# Side-chain changes in a minibinder against RadC

The target is the DNA repair protein RadC from Exiguobacterium.

Target sequence: MELSSIIEVIRIKQEVREEMVALKHAVIQSPDNARQIGASFIGDDDREVFLVIMLNTKNRVIGVHRAHVGSVNSSVVHPREIFKCAILNNASCIIACHQHPSGDPSPSREDILVSERLHEAGDLIGIPVLDHLILGADESYVSMKQRGYMG

Starting binder sequence: SPDDNSYEGQKRRARERNANPPEVTPDEAGRLFFGLPPGEDDDGGLTEDEIRETMRETAELVALLRYRGALPVANALAEVLAWLRRQLARKQ

All structures and binding outcomes described here are computational predictions, and none has been measured.

## 1. R17E + P37E + R68I

The mutant R17E + P37E + R68I is predicted to bind about as well as the starting design, which remains the baseline. In binder helix 1, Glu17 replaces a salt bridge to target Asp123 with a like-charge approach. Loop residue 37 leaves target Arg117. In helix 3, Ile68 packs against target Ile87 but cannot make the arginine's hydrogen bonds to the target backbone. The pose shifts, and new contacts from binder Leu32 and Phe33 may offset the losses.

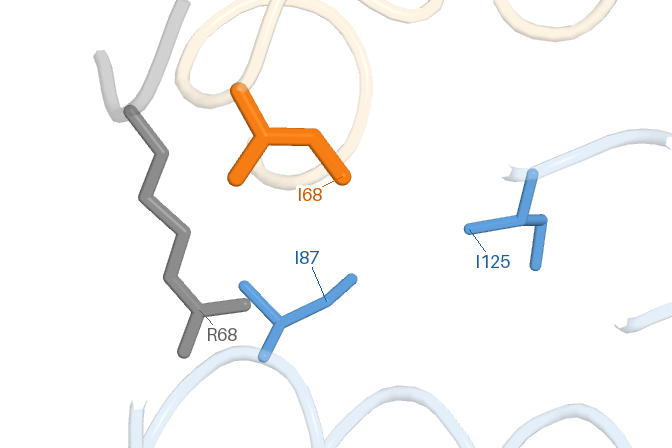
R68I near target Ile87 and Ile125, with the old binder laid onto the new pose, the old side chain in gray, the new one in orange and target residues in blue. Dashes in these pictures mark polar contacts in a single prediction; the text counts only contacts that most of the models share.

## 2. Y7F + E8Q + R68G

With Y7F + E8Q + R68G, computed binding goes down sharply. Binder Tyr7, in helix 1, lies against target Ile28, Pro31, Ile95 and Leu130 and hydrogen-bonds to Asp131. Phenylalanine keeps part of that packing but lacks the hydroxyl for the bond. Gly68 gives up the arginine's backbone bonds and only grazes target Ile87, while binder residue 8 stays marginal. Either the missing hydroxyl or the missing side chain at 68 could be responsible.

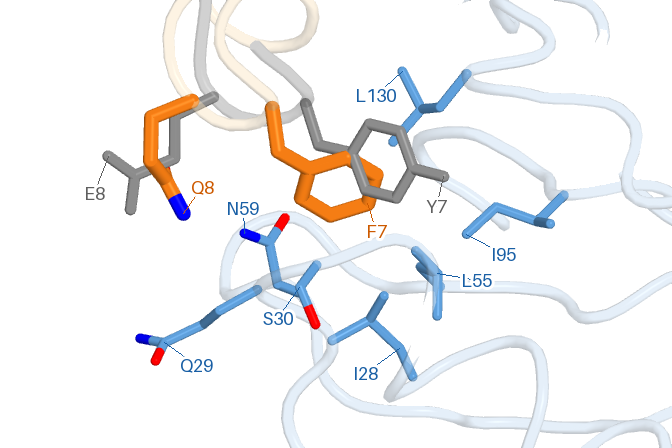
Y7F and E8Q, with target residues including Ile28, Gln29, Asn59, Ile95 and Leu130.

## 3. A14L + E60D + L77M

A14L + E60D + L77M leaves predicted binding essentially unchanged. Leu14 in binder helix 1 keeps the alanine's contact with target Pro128 and extends to Gly126, though binder Asn18 stops packing there. Met77 in helix 4 reaches target Ile87, and the shorter Asp60 in helix 3 loses target Met1. The added nonpolar contact brings no net benefit in this combination.

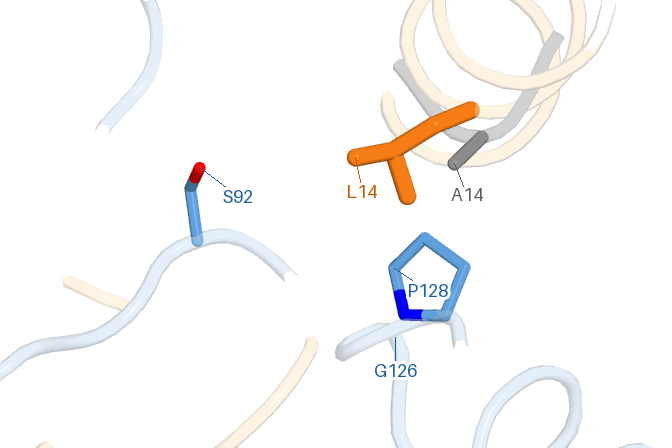
A14L beside target Ser92, Gly126 and Pro128.

## 4. L61F

The single mutant L61F is predicted to bind better and becomes the baseline. In binder helix 3, leucine packs against target Lys84, Ile87 and Leu88, whereas phenylalanine meets Arg80, Phe83 and Lys84. The pose shifts: binder Phe33 trades target Phe83 for Pro79, and binder Leu32 settles against target Arg117. A flat ring plausibly suits this site, where another aromatic ring and the long aliphatic stems of two basic residues offer a broad surface.

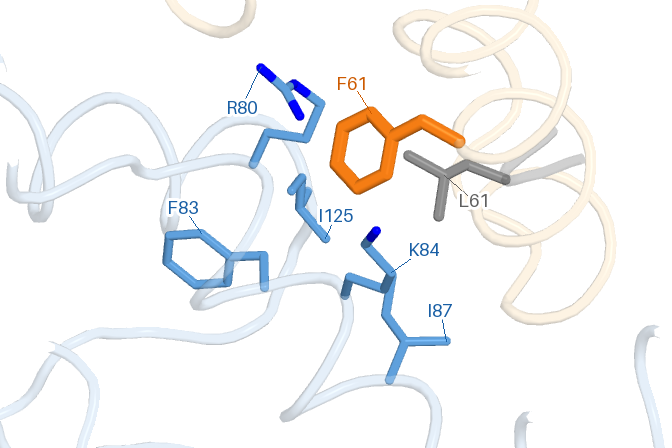
L61F with target Arg80, Phe83, Lys84, Ile87 and Ile125, the old binder laid onto the new pose.

## 5. E28Q

The calculation is indifferent to E28Q. Glu28 in binder helix 2 sits close to the like-charged target Glu120. The neutral amide hydrogen-bonds to that residue and also packs against target Leu124. Although the local chemistry looks more complementary, the baseline keeps glutamate; solvent may already screen the repulsion.

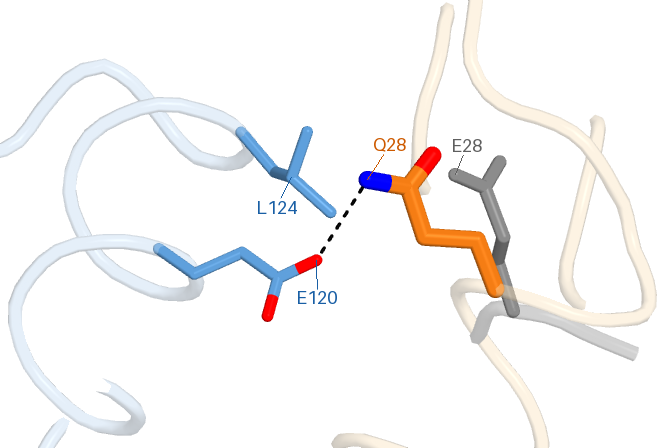
E28Q next to target Glu120 and Leu124.

## 6. Y7K + E60Q + F61D

Y7K + E60Q + F61D is computed to be strongly unfavorable. No reliable pose emerges, so only the original contacts can be described. The mutations remove the Tyr7 ring from its site by target Ile95 and Leu130, the charge that pairs binder Glu60 with target Lys84, and the Phe61 ring beside target Phe83. Putting charges in place of two well-packed rings is a likely cause, though the effects cannot be separated.

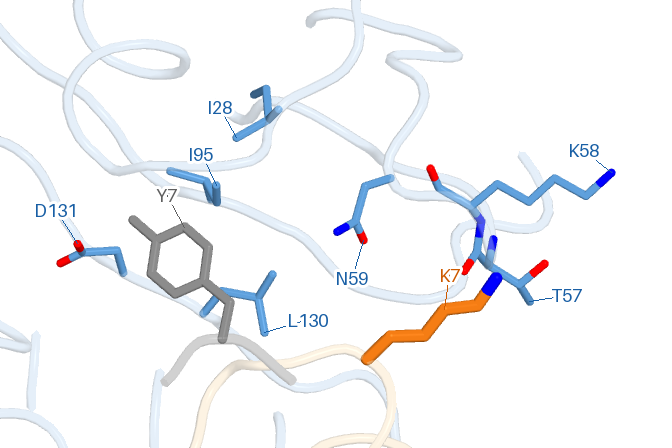
Y7K laid onto the earlier design's pose, among target residues including Ile28, Ile95, Leu130 and Asp131.

## 7. R31Q

Computed binding holds steady with R31Q. Arg31 in binder helix 2 only brushes target Arg117 and Glu120, and glutamine finds no lasting partner. The positive charge appears to contribute little in this baseline, which is retained.

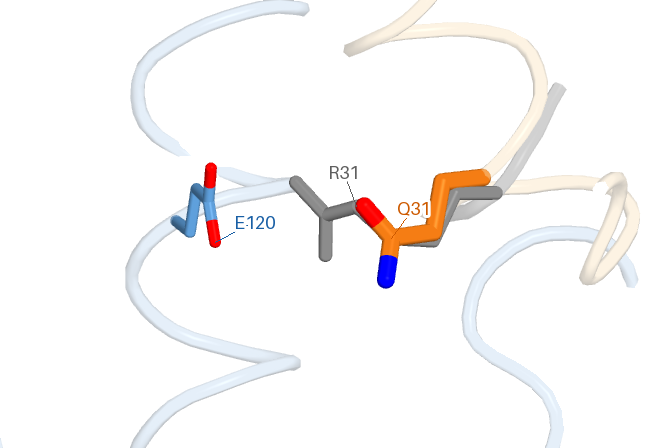
R31Q near target Glu120.

## 8. L32V + F33L + F34W

The mutant L32V + F33L + F34W is predicted to bind on a par with the baseline. At these binder helix 2 positions, Val32 keeps the backbone hydrogen bond to target Arg117 and packs against Glu120, Ala121 and Leu124. Leu33 holds target Ala121 and Ile125 but releases Pro79 and Arg80. Trp34 rests on target Arg80, as phenylalanine does. The patch seems to accept some reshuffling of hydrophobic volume, perhaps helped by binder Phe61 now reaching target Ile125.

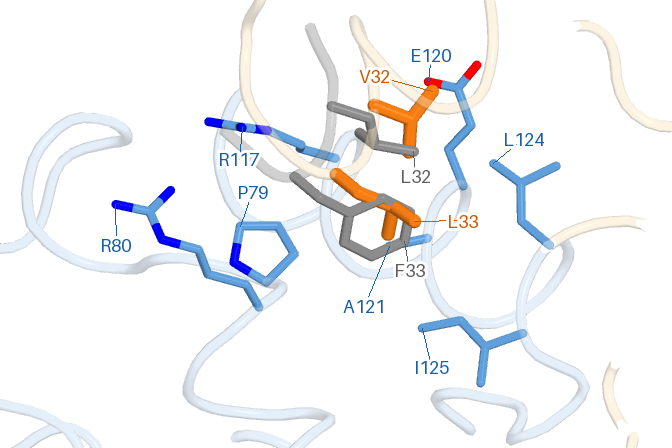
L32V and F33L with target Pro79, Arg80, Arg117, Glu120, Ala121, Leu124 and Ile125.

## 9. E8H + F34D + R68Y

E8H + F34D + R68Y is neither favored nor disfavored by the calculation. His8 loses the glutamate's hydrogen bond to target Asn59. Asp34 engages target Arg80 through a salt bridge instead of ring packing. Tyr68 preserves contact with target Ile87 and Ile127 but drops the bond to the Ala91 backbone. Together with the earlier isoleucine, this suggests that nonpolar contact can stand in for arginine's hydrogen bonding at binder position 68.

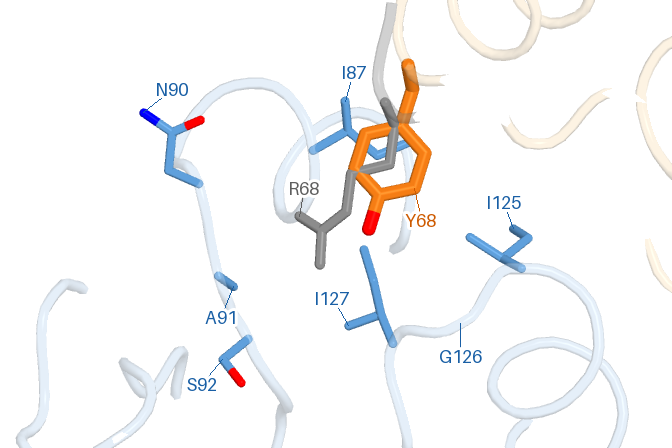
R68Y among target residues including Ile87, Ala91 and Ile127.

## 10. R17A + E57L + E60L

R17A + E57L + E60L is predicted to bind much more weakly. Three salt bridges disappear: binder Arg17 to target Asp123, binder Glu57 to target Arg80, and binder Glu60 to target Lys84. Ala17 makes no stable contact, Leu57 scarcely reaches the target, and Leu60 merely packs against the lysine. Since an earlier mutant tolerates glutamate at 17, that bridge alone is an unlikely explanation. The cost may be cumulative, or may come from stripping both helix 3 acids from a basic patch.

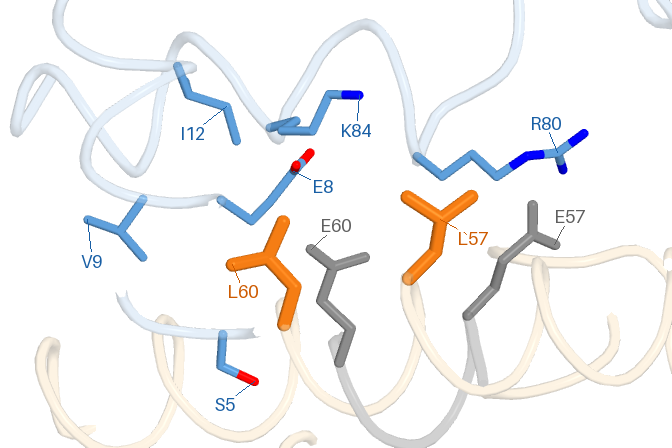
E60L and E57L, with target residues including Arg80 and Lys84.

## 11. K11M + G35D + W83R

Computed binding goes up with K11M + G35D + W83R, and this mutant becomes the baseline. In binder helix 1, Met11 gives up the lysine's hydrogen bonds to target Asn59 and the Thr57 backbone, and packs against Cys93 and Leu130. In the loop after helix 2, Asp35 adds a hydrogen bond to target His78 and a salt bridge to Arg117, where glycine has no steady contact. Binder residue 83, in helix 4, lacks a stable target partner either way. Both the nonpolar fit and the new charge pair are plausible contributors, but neither is tested alone.

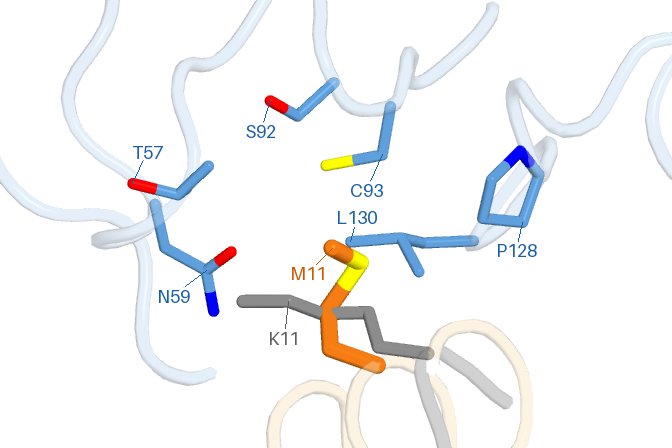
K11M with target residues including Thr57, Asn59, Cys93 and Leu130.

## 12. E57D

E57D makes no appreciable difference to predicted binding. In this baseline, Glu57 of binder helix 3 has only a glancing contact with target Arg80, as does aspartate. The charge is conserved, and side-chain length seems unimportant at such a loose contact.

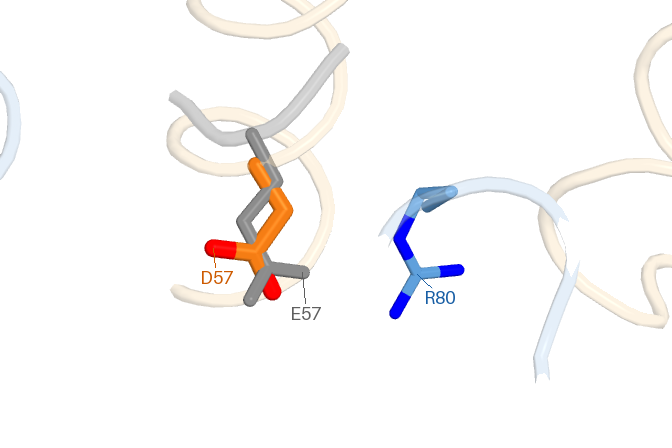
E57D near target Arg80.

## 13. N18S + V24E + L32A

The calculation disfavors N18S + V24E + L32A. Ala32 loses the leucine's packing on target Arg117, Glu120 and Ala121, along with the backbone bond to Arg117. Ser18 hydrogen-bonds to target Asp123 instead of the Gly126 backbone, and Glu24 places a charge against the nonpolar target Leu124. The pose shifts, and binder Tyr7 comes away from target Ile28, Ile95 and Leu130. Alanine may be too small where valine is tolerated, though the other two mutations could share the cost.

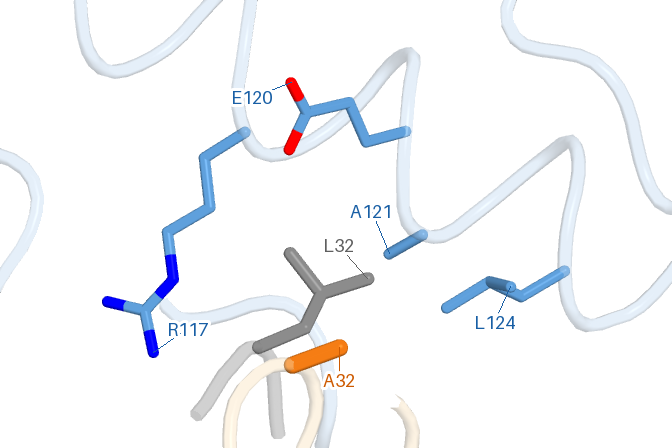
L32A facing target Arg117, Glu120, Ala121 and Leu124.

## 14. Q10A

The mutant Q10A is predicted to bind much as the baseline does. Gln10 in binder helix 1 hydrogen-bonds to target Lys145 and the Leu130 backbone, while alanine hardly reaches either. These bonds appear dispensable, possibly because they do little more than replace bonds to water.

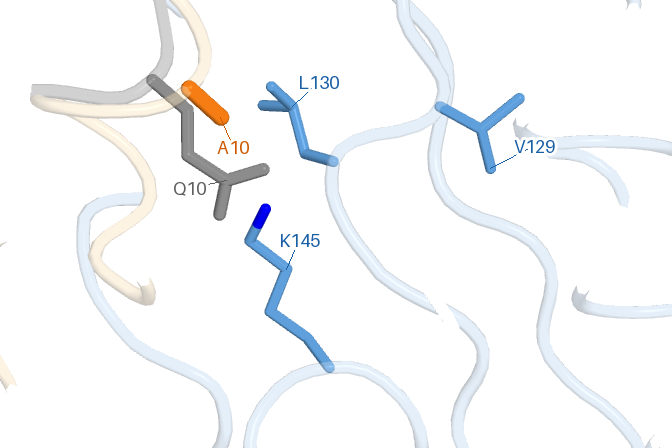
Q10A beside target Val129, Leu130 and Lys145.

## 15. L65W

L65W is predicted to bind far worse. Leu65 in binder helix 3 packs against target Ile125, and tryptophan extends that contact to Ile87 and Ile127. However, binder Ala70 loses target Ile125, and binder Leu32 no longer packs on target Arg117. The indole is probably too bulky, touching more of the hydrophobic patch while disturbing the fit around it.

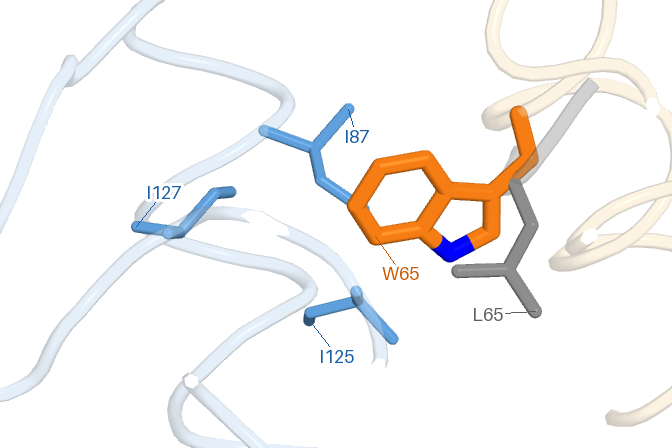
L65W against target Ile87, Ile125 and Ile127.

## 16. M11L + L32W + F33T

Computed binding falls steeply with M11L + L32W + F33T, and the mutant cannot be placed on the target with confidence. In the baseline, Met11 contacts target Cys93 and Leu130, Leu32 lies against target Arg117, Glu120 and Ala121, and Phe33 spans target Pro79, Arg80, Ala121 and Ile125. Tryptophan may overfill its site, and the small, polar threonine may fail to cover a surface for which leucine earlier suffices. A contribution from Leu11 cannot be excluded.

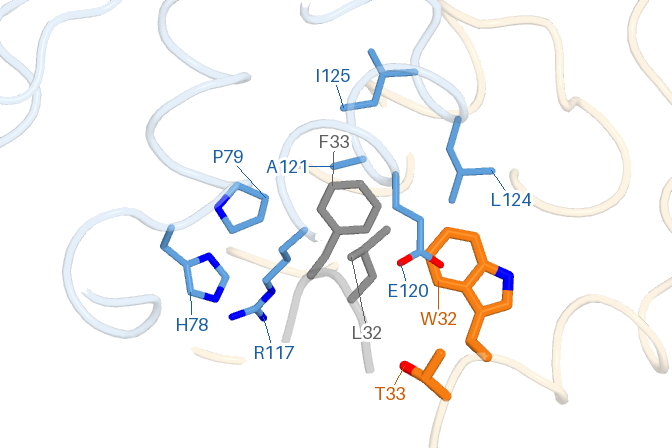
L32W and F33T laid onto the earlier design's pose, with target residues including Pro79, Arg117, Ala121 and Ile125.

## 17. E60I

With E60I, computed binding stays level and the baseline stands. The salt bridge from binder Glu60 to target Lys84 is lost, and isoleucine finds no steady contact. This bridge is thus expendable on its own, so its loss is unlikely to account by itself for the predicted weakening in mutant 10.

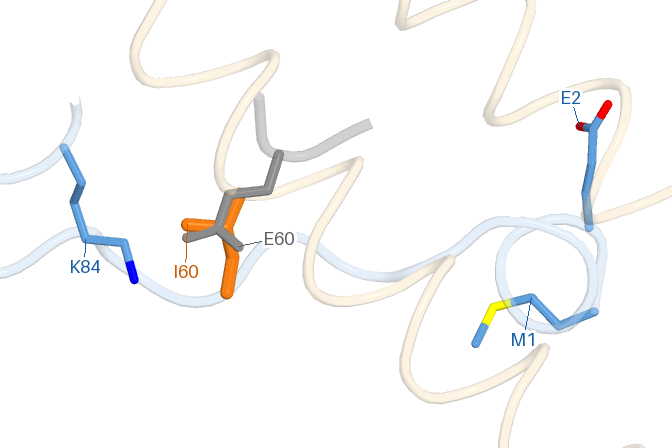
E60I with target Met1, Glu2 and Lys84.

## The resulting design and what RadC favors

The best design is mutant 11, which carries K11M + G35D + L61F + W83R and is predicted to bind far better than the starting design, with a confidently modelled interface.

Final binder sequence: SPDDNSYEGQMRRARERNANPPEVTPDEAGRLFFDLPPGEDDDGGLTEDEIRETMRETAEFVALLRYRGALPVANALAEVLARLRRQLARKQ

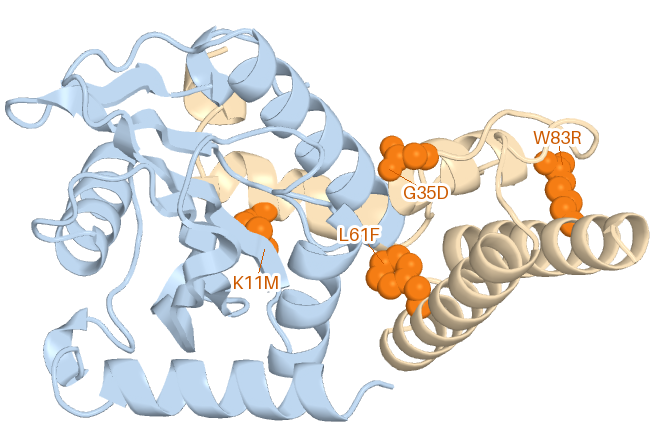
The whole final complex, with the target in pale blue, the binder in pale orange and the side chains that differ from the start as orange spheres.

The predictions favor well-fitted hydrophobic side chains in three areas. Binder helix 1 sets Tyr7 against target Ile28, Ile95 and Leu130, with a hydrogen bond to Asp131; both replacements occur in strongly disfavored combinations. Helix 2 covers target Ala121 and Ile125, where a medium aliphatic residue at 32 and phenylalanine or leucine at 33 are accepted. Helix 3 is best served by phenylalanine at 61, beside target Arg80, and leucine at 65, against target Ile125. Arginine, isoleucine and tyrosine all appear workable at binder position 68, next to target Ile87.

Methionine at binder position 11 and aspartate at 35, which pairs with target Arg117, are favored as part of a set with Arg83. Polar contacts at binder positions 10, 28, 31 and 60 matter little individually in the calculation.

The clearest thing to avoid is excess bulk at 65. With less certainty, because the mutations come in groups, the predictions also argue against charges at 7 and 61, very small or very large residues at 32, threonine at 33, glycine at 68, and removing several salt bridges at once.